# A nanobody against clostridial TsaE

The target is TsaE from Clostridia, a protein that helps make the tRNA modification threonylcarbamoyladenosine. The site spans a short helical stretch, neighbouring strands and nearby loops, mixing hydrophobic side chains with acidic and basic ones. None of these nanobodies has been made or assayed, and all structures and binding effects are computed.

Target sequence: MGTRSGIRKKTTKSAAQTVREGMKLAGELQPGDIVLLSGDLGAGKTHFTKGILKGLGAAEDAVSPSFTIVNEHRTGRVPLIHMDVYRLGDIDELYELGFEEYLTGEAVVVIEWADKFPELAELPGRVFSVDIRRRDDIDPDRREIRTRRPDGREDNKC

Starting nanobody: EVQLVESGGGLVEAGGSLRLSCVASGLSPNIDILAWFRQVPGQEREFVSHIRLESGSTYYADSVKGRFTISRDNAKNAMYLQMNELKPDDTAVYYCAAKPFIGTDSNDPKQYLFWGQGTQVTVSS

This is the structural model for those sequences.
Amino acid sequence: MGTRSGIRKKTTKSAAQTVREGMKLAGELQPGDIVLLSGDLGAGKTHFTKGILKGLGAAEDAVSPSFTIVNEHRTGRVPLIHMDVYRLGDIDELYELGFEEYLTGEAVVVIEWADKFPELAELPGRVFSVDIRRRDDIDPDRREIRTRRPDGREDNKC
Amino acid sequence: EVQLVESGGGLVEAGGSLRLSCVASGLSPNIDILAWFRQVPGQEREFVSHIRLESGSTYYADSVKGRFTISRDNAKNAMYLQMNELKPDDTAVYYCAAKPFIGTDSNDPKQYLFWGQGTQVTVSS
């Protein structure tokens, strides 16, 4: 039994549907927002990010930055910083890469494998947490997506 | 400013019962789960039970299922672990822990940000 306050649940049955859910989330995003993506390998985190980029109107497509760690996308209505923290050993390594510079409110920051560092859920500002779960026990193409949106708090705006 | 304070530990004979309490204060709105873990010296922390704050859904490690019951009192900001049919193998320090809404493995202590100081439970034969 799920809760309705602050948590949205959605089932998808294809990669295209998962991309569409990312496009829908993009409509809620503002500069400075953080999107934390969790889920096992092949769950659809990068498809969800492709949806976000598309929803922001970006010209390029998302690919997982598992080797580069950070990809920057600056062609949409808001810059998107796409990170993959899978290969990082601890959160200090993330900060050594200049993570705080991306938190200055200019861009949307999307982090794959974010549950490696649960501290990220406590970052200040608007933090969206997205959990994508495979349901291979039901259907190999089925995904269950749970999204926790910020508590309705607005970031300070000038 | 987050505080988790356990109480209710003690010495009990095998087959007996104890009720542990965890009073939580200062939790951010992002906290999704309160849990009990336990630890024997020289071993890793072991998952015991958790409860989701929004739904009240509960989950138990196989070793305690049917004997332990987790519950919550929202008015007191408290979580409880009713421990029945205690065995010497249940002897451990029991910790209350809190986890934000992030990740899919709520049994992994690495996903928990906030921890109490622990309360000793000792089960004598």

Numbering runs sequentially along each chain, without an antibody scheme. Substitutions are always in the nanobody, and each mutant is compared with the parent sequence, the best design so far.

## CDR1, CDR2 and the target's strands

S28D/P29D is a poorer predicted binder than the starting design. In the parent's CDR1, Ser28 hydrogen-bonds to target Glu122, while Pro29 rests against target Asp151 and bonds through its backbone to target Arg148. The mutant has no reliable pose, but placing new carboxylates beside two acidic residues plausibly causes repulsion.

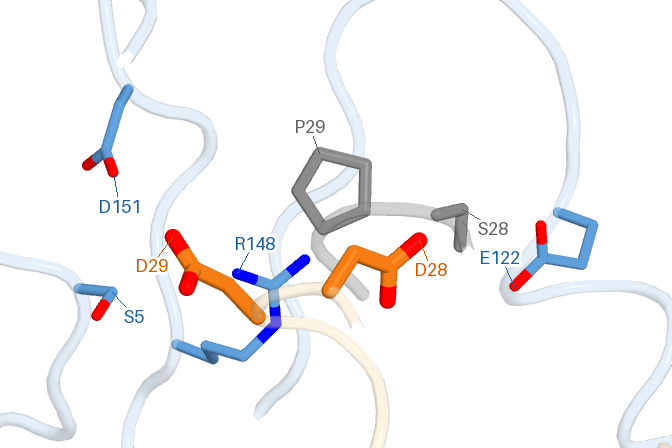
S28D and P29D near target Glu122, Arg148 and Asp151, with old side chains in gray, new ones in orange and target residues in blue. Each close-up shows one of several predicted models, with close polar atoms joined by dashes; some don't hold up in repeat predictions, and the text doesn't count them.

E54P/F101L scores far below the parent. Glu54 in CDR2 contacts target Ile7, and Phe101 in CDR3 lies across target Ile7, Ser129, Arg146 and Arg148, with a backbone hydrogen bond to Ser129. Leucine lacks a flat ring to lay against arginines, and proline may distort CDR2. Either could explain why the mutant cannot be placed with confidence.

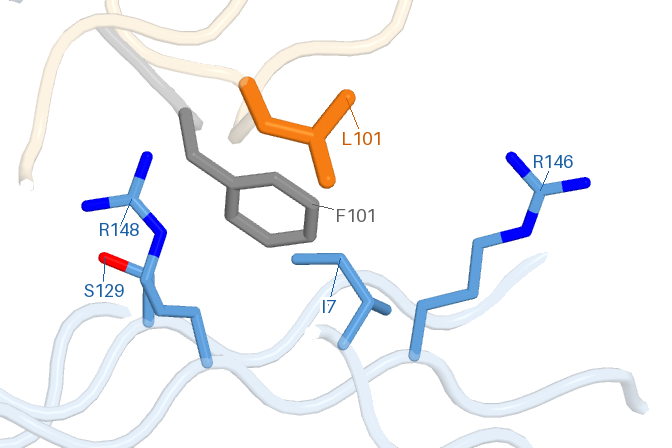
F101L among target Ile7, Ser129, Arg146 and Arg148.

I31Y/S55G makes little predicted difference, so the parent stays. Ile31 only grazes target Glu122 and Arg148, whereas tyrosine packs against Glu122 and hydrogen-bonds to it; position 55 has no lasting contact either way. The pose shifts, giving binder Asp32 a salt bridge to target Arg146 but costing the hydrogen bonds of binder Ser28, Asn30 and Phe101. Gains and losses seem to cancel.

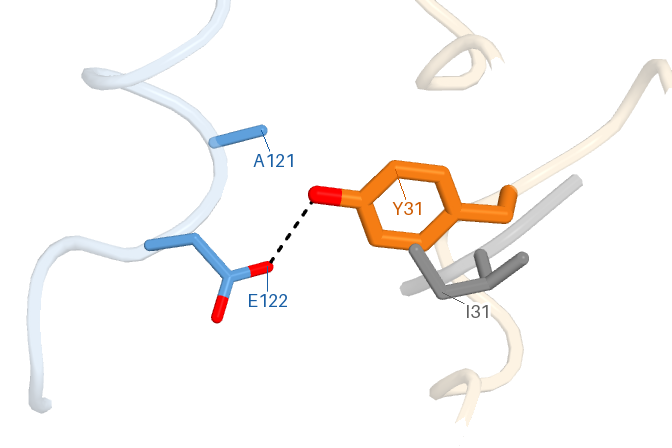
I31Y beside target Ala121 and Glu122.

S28I/R52Q is expected to hurt binding. Glutamine removes the positive charge that binder Arg52 holds near target Arg146, which ought to be welcome, but isoleucine cannot replace Ser28's hydrogen bond to target Glu122. With no dependable pose, the two effects cannot be separated.

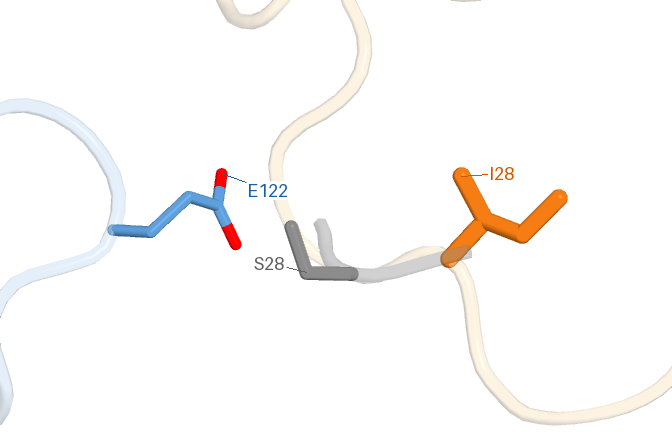
S28I near target Glu122, with the mutant overlaid on the parent's pose.

## The CDR3 tip and neighbouring CDR1

P29Q/I102V scores below the parent. Binder Ile102 sits among target Leu36, Ala114, Asp115, Pro118 and Ala121, a largely hydrophobic pocket. Valine, one carbon smaller, reaches only Ala114 and Asp115. Gln29 keeps the backbone bond to target Arg148 but leaves Asp151. New salt bridges, from binder Asp32 to target Arg146 and binder Glu54 to target Lys9, apparently cannot make up for the lost packing.

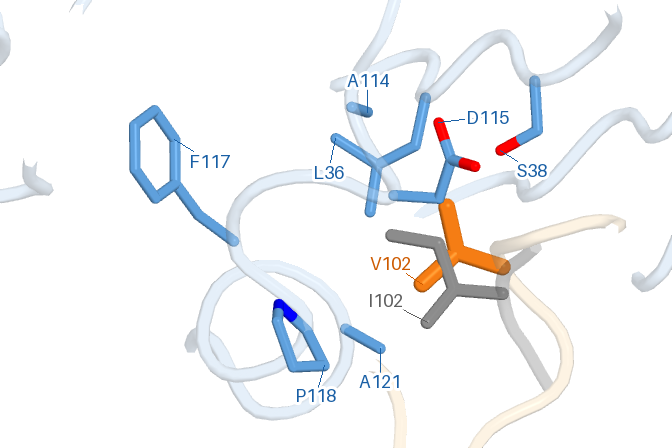
I102V with target Leu36, Ala114, Asp115, Pro118 and Ala121.

P29R/G103P is a much poorer predicted binder, and its placement is uncertain. In the parent, the backbone of Gly103 hydrogen-bonds to target Ser38. Proline has no amide hydrogen and restricts the backbone, so it may disrupt that arrangement. Arg29, meanwhile, would bring positive charge close to target Arg148.

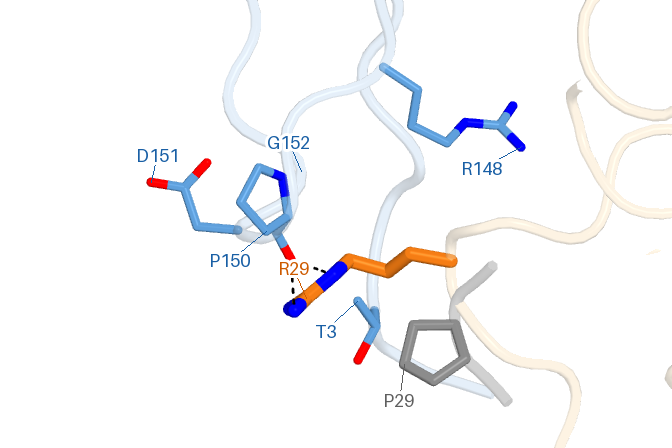
P29R near target Arg148, Pro150 and Asp151.

G103R/T104K also falls far below the parent. Besides Gly103's bond to target Ser38, this part of CDR3 packs Thr104 against target Asp131 and Arg133. Nearby acids might seem to invite positive charges, yet no convincing pose emerges. Two long side chains may simply not fit where the loop runs so close to the target.

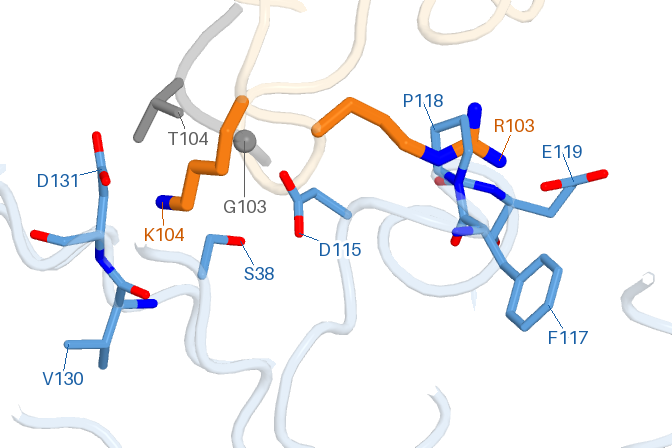
G103R and T104K overlaid on the parent's pose, near target Ser38, Asp115, Glu119 and Asp131.

P29N/I102W is expected to weaken binding. Asn29 keeps the backbone bond to target Arg148 and packs there instead of on Asp151. Tryptophan reaches further than Ile102, adding target Ser38, Ser129 and Asp131, but it loses Pro118, and binder Phe101 loses its bond to Ser129. The ring may be too large for the pocket, spilling onto polar surface, though losing Pro29 could also contribute.

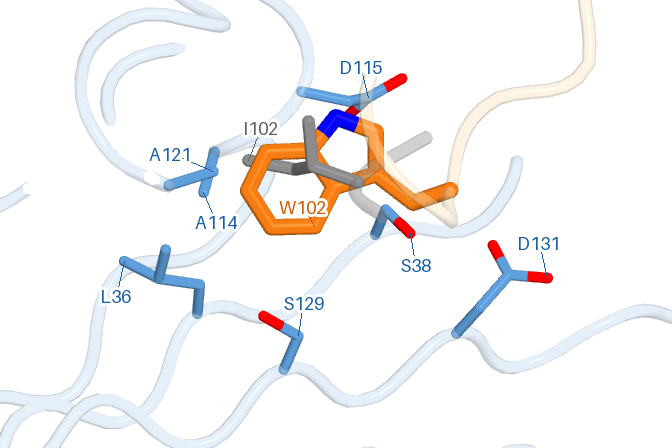
I102W among target Leu36, Ser38, Ala114, Asp115, Ala121, Ser129 and Asp131.

T104S/D108G is a better predicted binder and becomes the parent sequence. Where Thr104 packed against target Asp131 and Arg133, serine only brushes Asp115 and Asp131. Position 108 has no persistent contact before or after. Elsewhere, binder Glu54 picks up target Ser5 and binder Pro100 leaves target Pro118. The contacts do not explain the gain; a smaller side chain and a more flexible backbone may let CDR3 settle more easily.

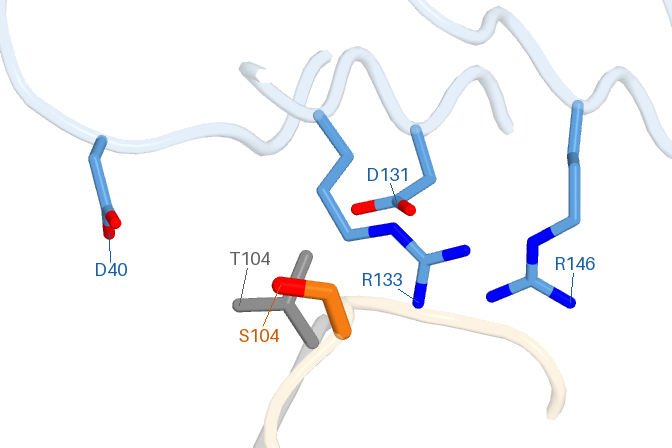
T104S near target Asp40, Asp131, Arg133 and Arg146.

I102D/Q111W scores far below this new parent and yields no trustworthy pose. Aspartate would put a charge into Ile102's hydrophobic pocket, next to target Asp115, which is probably costly. Tryptophan also replaces the amide with which binder Gln111 hydrogen-bonds to that same Asp115.

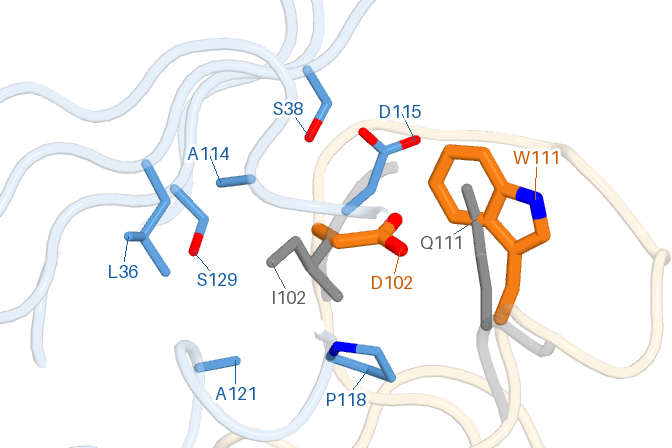
I102D and Q111W overlaid on the parent's pose, with target Leu36, Ala114, Asp115, Pro118 and Ala121.

P29I/N30W is expected to hurt badly. Binder Pro29 bonds through its backbone to target Arg148, and Asn30 bonds to the backbone of target Ala121. The mutant's position is unresolved, but exchanging a rigid proline and a compact amide for bulkier hydrophobic residues could reshape CDR1 and crowd the target.

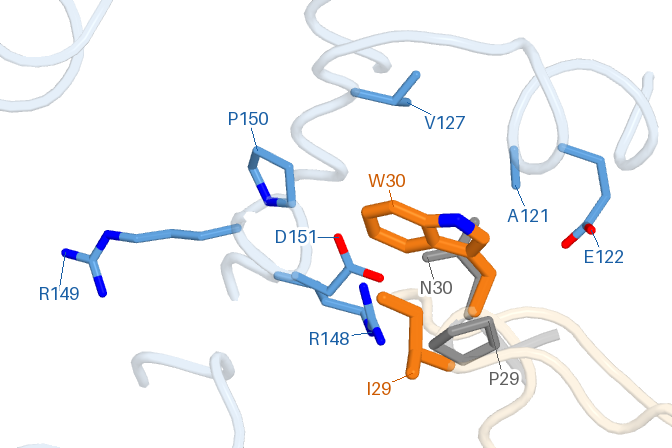
P29I and N30W overlaid on the parent's pose, near target Ala121, Glu122, Arg148 and Asp151.

F101E/I102M is a far poorer predicted binder, again without a reliable pose. Glutamate could in principle pair with target Arg146 or Arg148, but it gives up Phe101's broad packing across both. Methionine stays hydrophobic, yet is unbranched and more flexible than Ile102. The result suggests that shape matters here beyond charge or hydrophobicity alone.

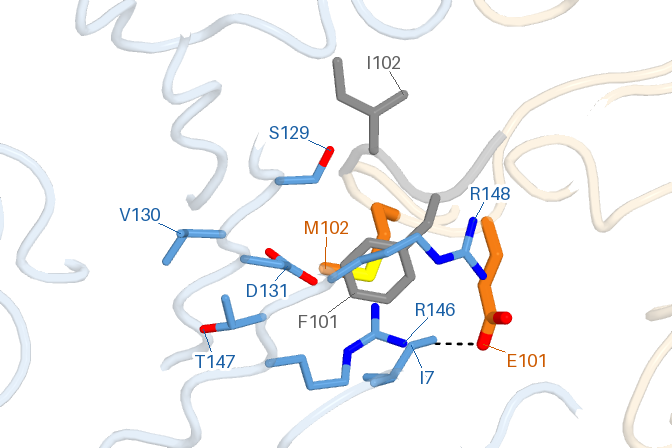
F101E and I102M with target Ile7, Ser129, Asp131, Arg146 and Arg148.

## The rest of CDR3 and the target's helical stretch

S106T/N107T scores above the parent and is carried forward. Neither position holds a steady contact with the target, before or after. The visible change is at binder Gln111, whose hydrogen bond moves to the backbone of target Asp115. The β-branched threonines may act indirectly by favouring a suitable loop conformation.

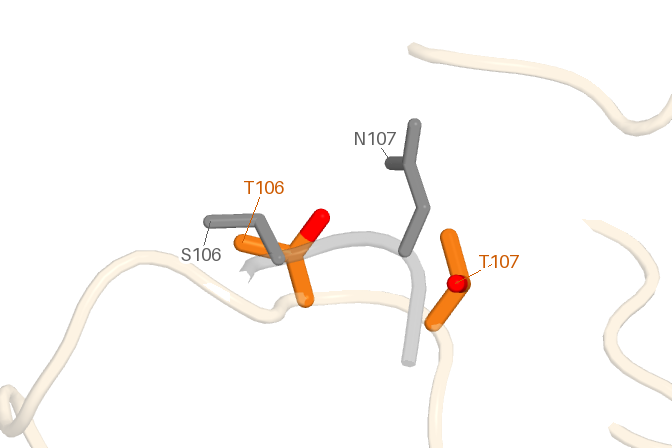
S106T and N107T, with no target residue close enough to be drawn.

N30Q/F114M is expected to hurt considerably. Gln30, one methylene longer than asparagine, touches target Ala121 without the backbone hydrogen bond, and Met114 loses Phe114's slight contact with target Glu122. The CDR3 tip is disturbed too: binder Phe101 loses its bond to target Ser129, and Ile102 trades target Ala114 and Pro118 for Ser38 and Ser129. That poorer seating may account for much of the drop.

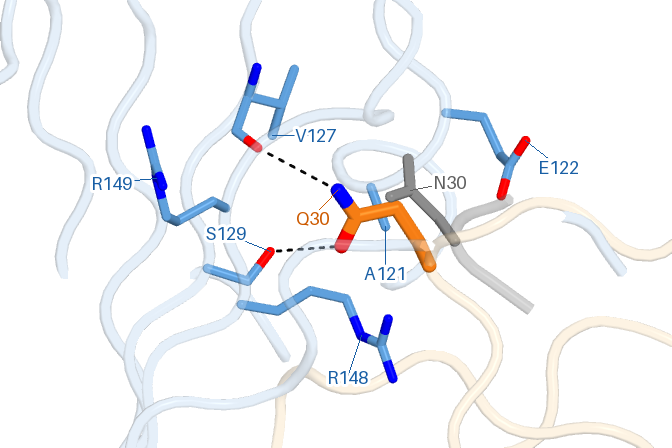
N30Q near target Ala121, Glu122 and Arg148.

S55D/F114Y is a better predicted binder and becomes the parent. Tyrosine keeps the ring of binder Phe114 and adds a hydroxyl, turning a glancing contact with target Glu122 into a hydrogen bond. Binder Asn30 now bonds to Glu122 as well. Position 55 still has no steady contact, so the tyrosine is the likelier cause, although it is not tested alone.

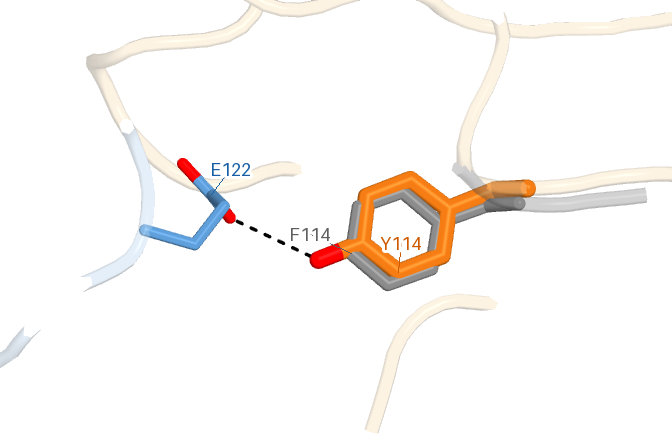
F114Y beside target Glu122.

N30L/Y114H scores about level with the parent, which is retained. His114 still hydrogen-bonds to target Glu122 and also packs against it. Leu30 only skims target Ala121, Glu122 and Arg148, losing both of Asn30's bonds, and binder Ser28 loses its bond to Glu122. Those CDR1 bonds thus appear dispensable here, perhaps because leucine is close to asparagine in size and histidine compensates.

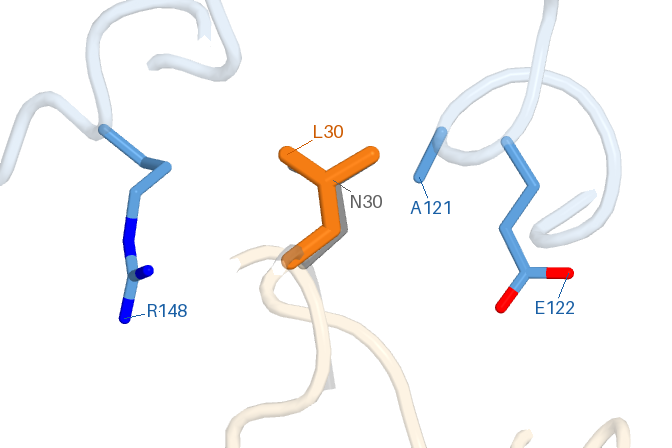
N30L near target Ala121, Glu122 and Arg148.

## What the site asks of a binder

The best design combines T104S/D108G, S106T/N107T and S55D/F114Y. It is a far better predicted binder than the starting nanobody, and its interface is modelled with confidence.

Final nanobody: EVQLVESGGGLVEAGGSLRLSCVASGLSPNIDILAWFRQVPGQEREFVSHIRLEDGSTYYADSVKGRFTISRDNAKNAMYLQMNELKPDDTAVYYCAAKPFIGSDTTGPKQYLYWGQGTQVTVSS

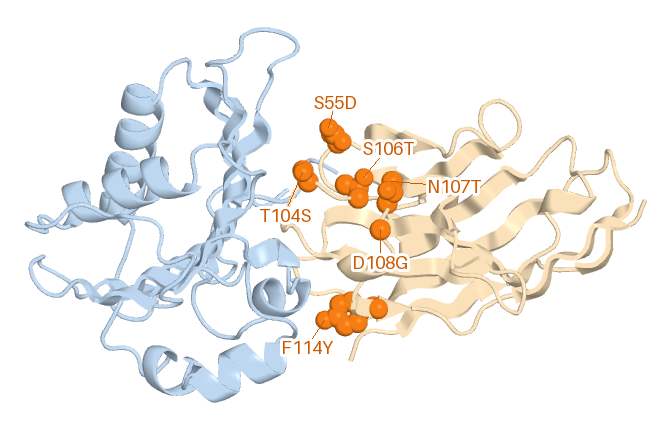
The final complex, with the target in pale blue, the nanobody in pale orange and side chains that differ from the start as orange spheres.

The predictions favour an intact CDR3 tip: an aromatic Phe101 across target Arg146 and Arg148, a medium-sized, branched Ile102 in the pocket formed by target Leu36, Ala114, Pro118 and Ala121, and Gly103 followed by a small residue. Further along, binder Gln111 bonds to target Asp115 and binder Leu113 packs on target Pro118 and Glu119.

Target Glu122 appears to suit hydrogen-bond donors, notably a tyrosine or histidine ring at binder position 114, supported by Ser28 and Asn30. In CDR1, the predictions favour keeping Pro29 and a compact residue at 30. They disfavour acids at 28 and 29, charges at 101 to 104, and resizing Ile102. Because all substitutions come in pairs, these single-position preferences remain inferences. The computed gains come from leaving the core alone and making modest changes around it, including at positions that make no steady contact with TsaE.